Side-chain swaps in an antibody Fv against a MerR-type helix-turn-helix protein

The binder covered a helical face of the target, where a run of arginines and lysines leads through a short loop to a hydrophobic patch. The target was an HTH merR-type domain-containing protein from Candidatus Levybacteria, possibly a single domain of it. All structures and binding effects described here were computed, and none was measured.

Target sequence: MAIQNISLNDLPDLLTVREVAQILRVSPLTIKRWGKRGKLPAIRINSRGDRRYKKEAVLWLLGIQSKEV

Starting Fv: VH: EVQLVQSGAEVKKPGESLKISCQAFGYTFTSYQMEWIRQMPGQGLEWIGLITPGIDHANYNENFKGQATLSADKSSSTAYLQWSSLKASDTAMYFCARGISPLSDESGLAYWGQGTMVTVSS VL: DVVMTQTPLSLPVTPGEPASISCTSGQSLVFLNGNNYLHWYLQKPGQSPKLLIYKASNRASGVPDRFSGSGSGTDFTLKISRVEAEDVGVYFCSQSLETPTTFGQGTKLEIK

Binder residues carry H: or L: for the heavy or light chain, numbered sequentially along each, and target residues have no prefix. Each step was made on the best design so far, called the template, and compared with it.

Step 1. L:S96N changed a CDR-L3 serine whose backbone hydrogen-bonded to Arg33. The swap was predicted to impair binding severely, and no reliable complex emerged. Since the bond came from the backbone, the larger side chain may have disturbed the loop that presented it.

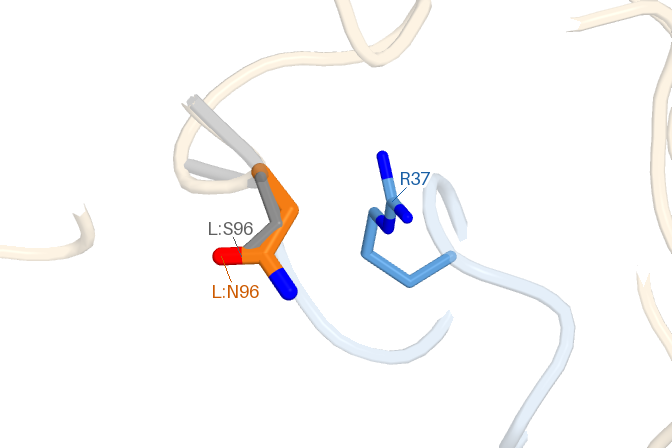
L:S96N overlaid on the template's pose near Arg37, with the old side chain gray, the new one orange and target residues blue. Dashes in these pictures mark polar contacts in a single prediction; the discussion ignores those that don't recur across predictions.

Step 2. H:L103D replaced a CDR-H3 leucine that lay against Lys39, Trp60 and Leu61. Predicted binding fell sharply, leaving no trustworthy pose. A carboxylate probably paid too much to shed its water in this largely hydrophobic spot, even with a lysine nearby.

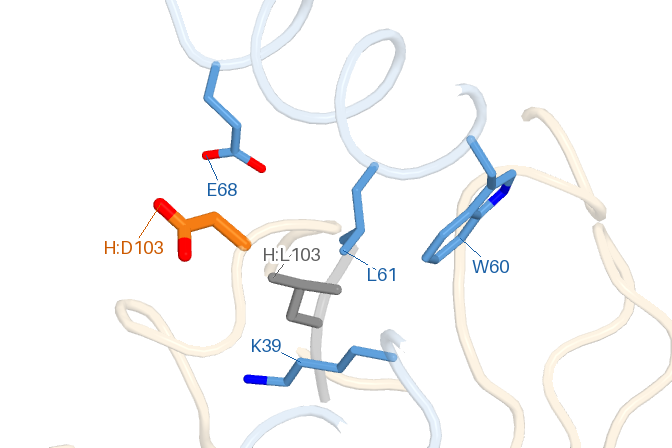
H:L103D overlaid on the template's pose, with Lys39, Trp60, Leu61 and Glu68.

Step 3. L:L32F altered a CDR-L1 leucine resting on Leu29. It was predicted to improve binding, and this design became the template. The phenylalanine reached Ser27 as well as Leu29, and neighboring L:Phe31 also picked up Leu29, so broader coverage of that nonpolar edge was the likely benefit. Farther away, H:Gln33 and H:Pro102 gained contacts with Lys39, while H:Ser31 lost its hydrogen bond to Lys67 and H:Leu103 left Trp60.

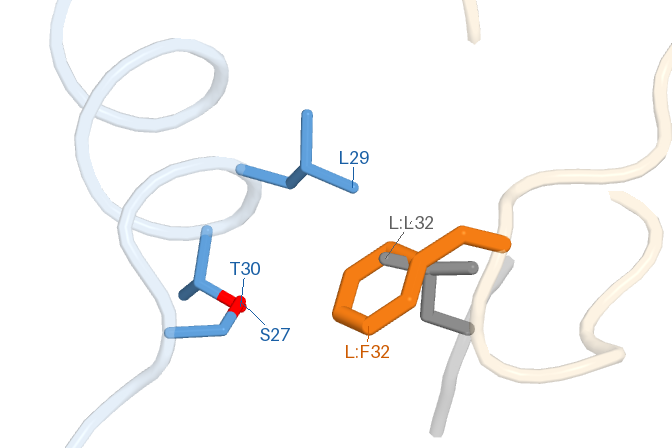
L:L32F with Ser27, Leu29 and Thr30.

Step 4. H:G54H/L:T99V/L:T101D changed a CDR-H2 glycine that grazed Trp60 and two CDR-L3 threonines, hydrogen-bonded to the Lys36 backbone and to Arg37 respectively. Predicted binding was essentially unchanged, so the template stayed. The histidine stacked against and hydrogen-bonded to Trp60, the aspartate formed a salt bridge with Arg37, and the valine made only glancing contact. However, H:Thr30 and H:Thr52 lost Trp60, and H:Glu35 lost its own bridge to Arg37. Gains and losses apparently canceled.

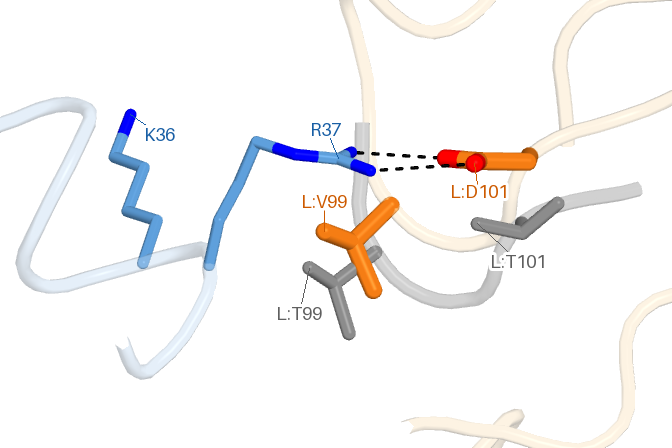
L:T99V/L:T101D with Lys36 and Arg37.

Step 5. H:S31T/H:Q33R/H:M34L covered three CDR-H1 positions. The serine brushed Trp60 and Ile64, the glutamine bonded to the Arg37 backbone and lay against Lys39, and the methionine had no lasting contact. The set was predicted to impair binding greatly, with no dependable pose. An arginine between basic target residues was a plausible cause, though this step could not separate the swaps.

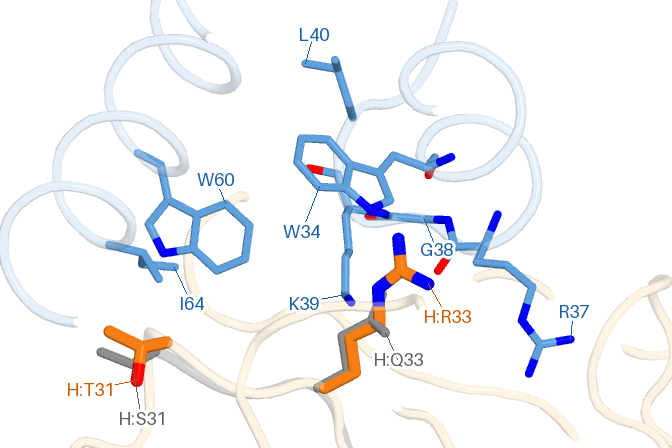
H:S31T/H:Q33R overlaid on the template's pose, with Arg37, Lys39, Trp60 and Ile64.

Step 6. L:F32V/L:L97Y/L:T101H replaced the ring covering Ser27 and Leu29, a leucine whose backbone bonded to Arg33, and the threonine bonded to Arg37. Binding was predicted to suffer badly. The valine lost steady contact, and the tyrosine and histidine only skimmed the arginines. Heavy-chain polar contacts with Arg37 and Gly38 also disappeared, suggesting that the swaps together loosened the hold on this whole stretch.

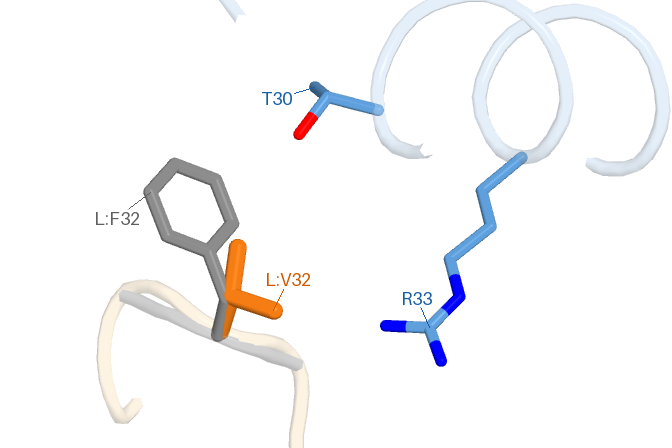
L:F32V with Thr30 and Arg33, the template overlaid on the new pose.

Step 7. H:D105G/L:Y37D/L:S96T involved three residues around Arg33. The CDR-H3 aspartate, salt-bridged to Arg33 and Lys39 in the starting design, now only grazed them and Trp34; the CDR-L1 tyrosine lay against Arg33, and the serine's backbone bonded to it. A large impairment was predicted, and the complex could not be placed reliably. Stripping the arginine's surroundings may have been responsible, but no single swap could be blamed.

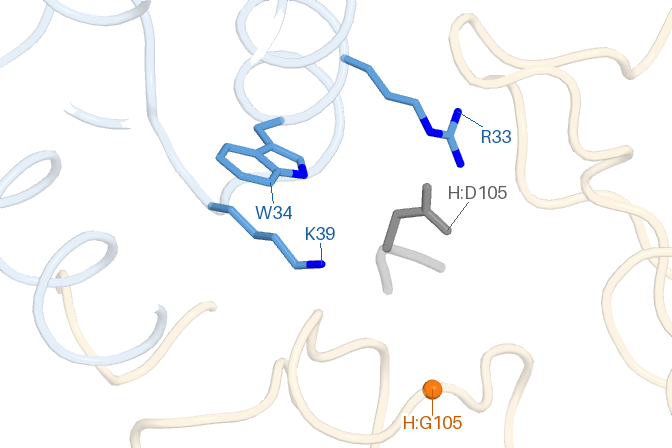
H:D105G overlaid on the template's pose, with Arg33, Trp34 and Lys39.

Step 8. H:G54H, alone this time, replaced the glycine at the edge of Trp60. It was predicted to impair binding. The histidine again engaged Trp60, H:Thr30 and H:Thr52 again lost it, and H:Ile55 left Ala57. The new contacts seemed to displace more useful ones. By comparison, the two light-chain swaps in step 4 had probably offset this cost between them.

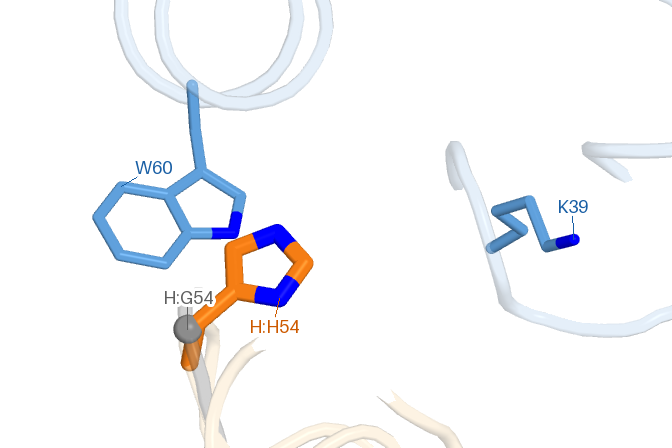
H:G54H with Lys39 and Trp60.

Step 9. H:D105W exchanged the aspartate lying loosely by Arg33, Trp34 and Lys39 for a bulky ring. Predicted binding dropped steeply. The tryptophan bonded to the Lys39 backbone and lay against Lys39 and Leu61, but the binder sat in a different pose. The original arrangement may have lacked room for it, or needed the negative charge.

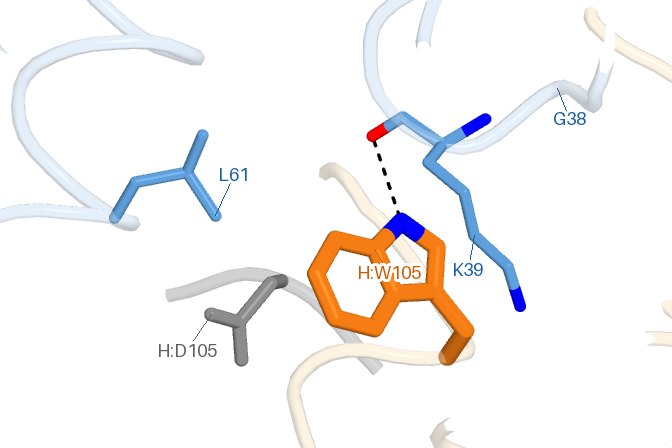
H:D105W with Gly38, Lys39 and Leu61, the template overlaid on the new pose.

Step 10. H:Q33R isolated one swap from step 5, at the glutamine touching the Arg37 backbone and Lys39. It was predicted to impair binding drastically, again without a credible pose. This swap was therefore enough to account for the earlier result, probably through crowding and charge repulsion.

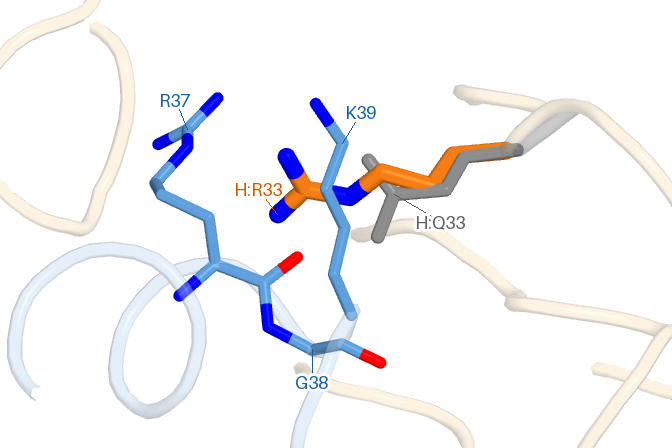
H:Q33R overlaid on the template's pose, with Arg37, Gly38 and Lys39.

Step 11. L:E98R reversed the charge of a CDR-L3 glutamate salt-bridged to Lys36. The prediction was for much weaker binding, and no settled complex was found. An attraction had presumably become a repulsion.

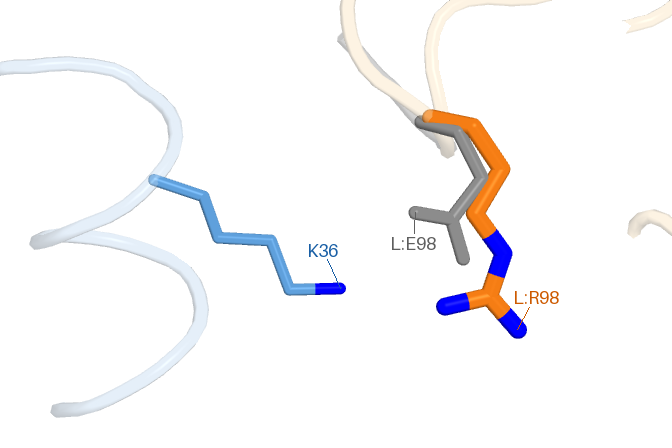
L:E98R overlaid on the template's pose, with Lys36.

Step 12. L:F32L/L:S96Y/L:E98W replaced the phenylalanine on Ser27 and Leu29, the serine bonded to Arg33, and the glutamate paired with Lys36. Together they were predicted to impair binding heavily, and no reliable pose remained. The starting design had held a pose with L:Leu32, so the two large CDR-L3 rings were the likelier cause.

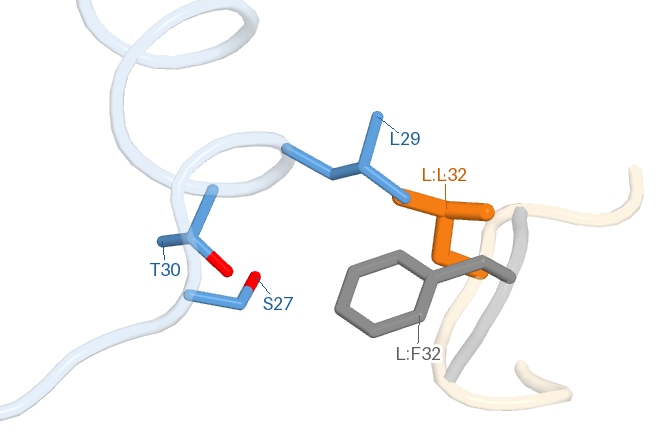
L:F32L overlaid on the template's pose, with Ser27, Leu29 and Thr30.

Step 13. L:S96W tested tryptophan alone in place of the serine whose backbone held Arg33. Once more, predicted binding was far poorer and the pose uncertain. Asparagine, threonine, tyrosine and tryptophan are all larger than serine, and every design carrying one here fared badly. That suggested a tight space, although only asparagine and tryptophan were tried singly.

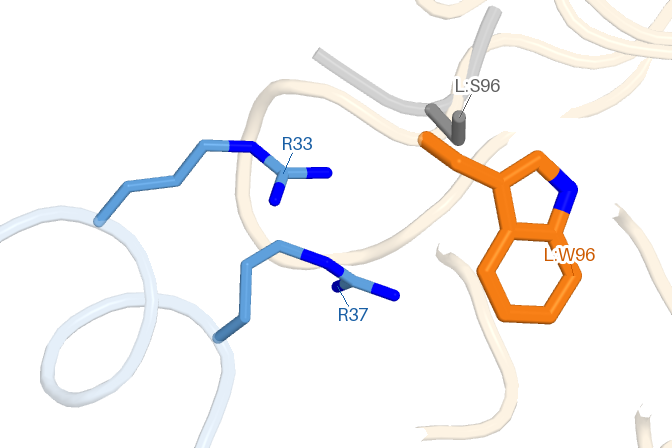
L:S96W with Arg33 and Arg37.

Step 14. L:F31I changed the CDR-L1 ring lying across Leu29 and Arg33. A major loss of binding was predicted. The isoleucine hardly reached Arg33, and H:Gln33 lost both Arg37 and Lys39, despite some gains in CDR-H3. Hydrophobicity alone seemed insufficient, perhaps because a flat aromatic face suits an arginine better than a branched chain does.

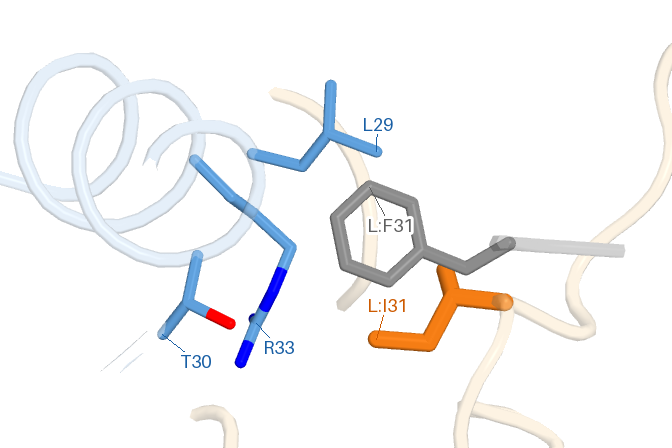
L:F31I with Leu29, Thr30 and Arg33.

Step 15. H:S31T/H:G99R/L:T101D changed the serine brushing Trp60 and Ile64, a CDR-H3 glycine with no steady contact, and the threonine bonded to Arg37. The combination was predicted to improve binding and became the template. H:Thr31 settled against Ile64, L:Asp101 formed a salt bridge with Arg37, and H:Gln33 added a hydrogen bond to Lys39. H:Arg99 sat near the like-charged Arg37, so the contacts did not explain any benefit from it. The added packing and charge pairing plausibly helped, but no swap was isolated.

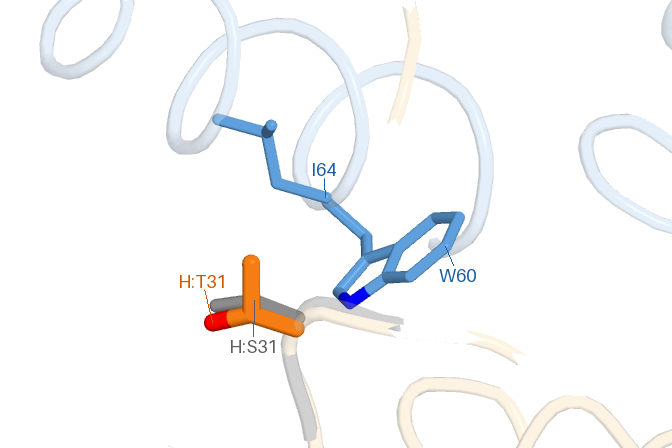
H:S31T with Trp60 and Ile64.

Step 16. H:T52F replaced a CDR-H2 threonine that bonded to the Gly38 backbone and touched Trp60. It was predicted to impair binding severely, with no convincing pose. Phenylalanine lacks the hydroxyl and was probably too large to sit so close to the target's loop.

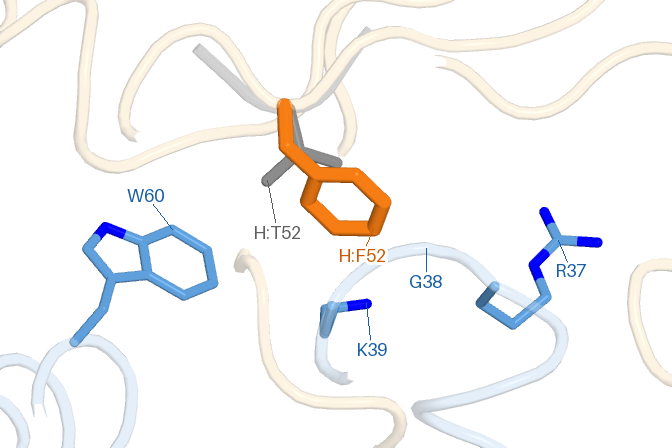
H:T52F overlaid on the template's pose, with Arg37, Gly38, Lys39 and Trp60.

Step 17. H:I55T altered the CDR-H2 isoleucine nestled among Pro41, Ala57 and Trp60. Predicted binding declined greatly, and the binder found no secure placement. The smaller, polar threonine likely left this hydrophobic patch poorly filled.

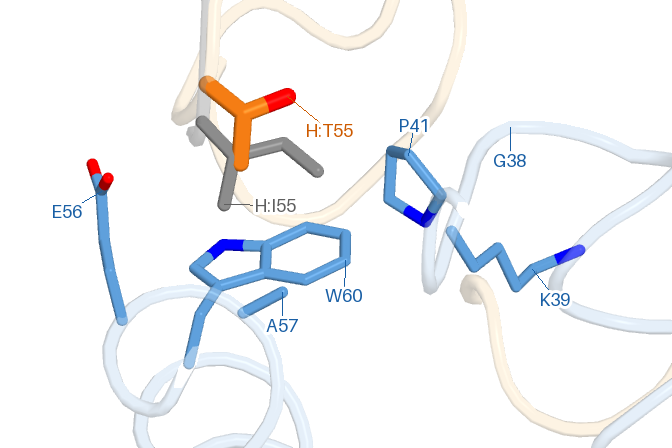
H:I55T overlaid on the template's pose, with Pro41, Ala57 and Trp60.

Step 18. L:Y37F removed the hydroxyl from the tyrosine lying against Arg33. It was predicted to leave binding about the same, and the template was kept. The phenylalanine held that contact, although L:Phe31 lost Leu29. The hydroxyl appeared to contribute little.

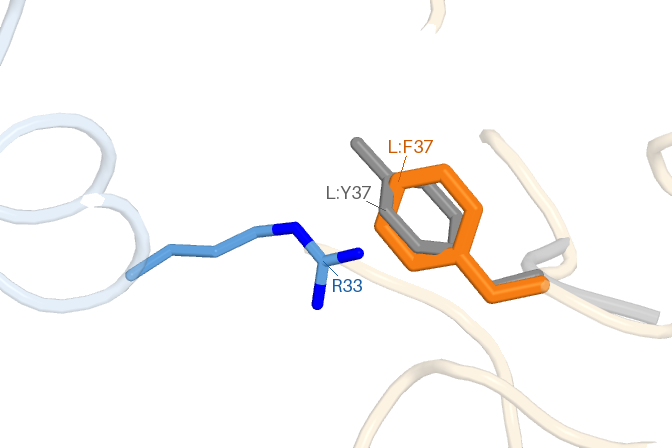
L:Y37F with Arg33.

The best design came from step 15 and carried H:S31T/H:G99R/L:L32F/L:T101D. It had a confidently modelled interface and was predicted to bind far better than the starting Fv.

Final Fv: VH: EVQLVQSGAEVKKPGESLKISCQAFGYTFTTYQMEWIRQMPGQGLEWIGLITPGIDHANYNENFKGQATLSADKSSSTAYLQWSSLKASDTAMYFCARRISPLSDESGLAYWGQGTMVTVSS VL: DVVMTQTPLSLPVTPGEPASISCTSGQSLVFFNGNNYLHWYLQKPGQSPKLLIYKASNRASGVPDRFSGSGSGTDFTLKISRVEAEDVGVYFCSQSLETPDTFGQGTKLEIK

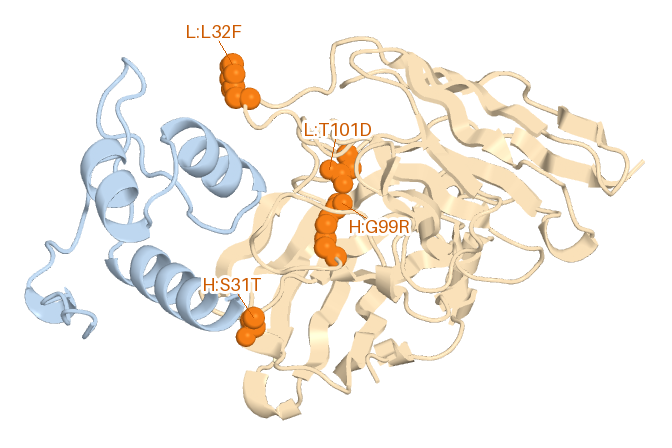
The whole final complex, with the target pale blue, the binder pale orange and side chains that differ from the start as orange spheres.

For the target's basic stretch, the predictions favored aromatic rings and acidic partners. Leu29 and Arg33 suited phenylalanines at L:31 and L:32 and either tyrosine or phenylalanine at L:37, with serine kept at L:96 for the loop bonding to Arg33. In the best design, H:Glu35 and L:Asp101 paired with Arg37, H:Glu106 paired with Lys39, and neutral H:Gln33 bonded to both target residues. L:Glu98 and H:Asp105 were also best left in place.

On the loop and hydrophobic patch, the predictions favored a small hydrogen-bonding threonine at H:52, glycine at H:54, and nonpolar H:Ile55 and H:Leu103, the latter ending up against Trp34, Ile64 and Gln65. They argued against polar replacements for those two nonpolar residues, extra bulk at L:96, H:52, H:54 or H:105, and arginine at H:33 or L:98, although one was tolerated at H:99. A new contact was not enough to improve predicted binding when it displaced those of its neighbors.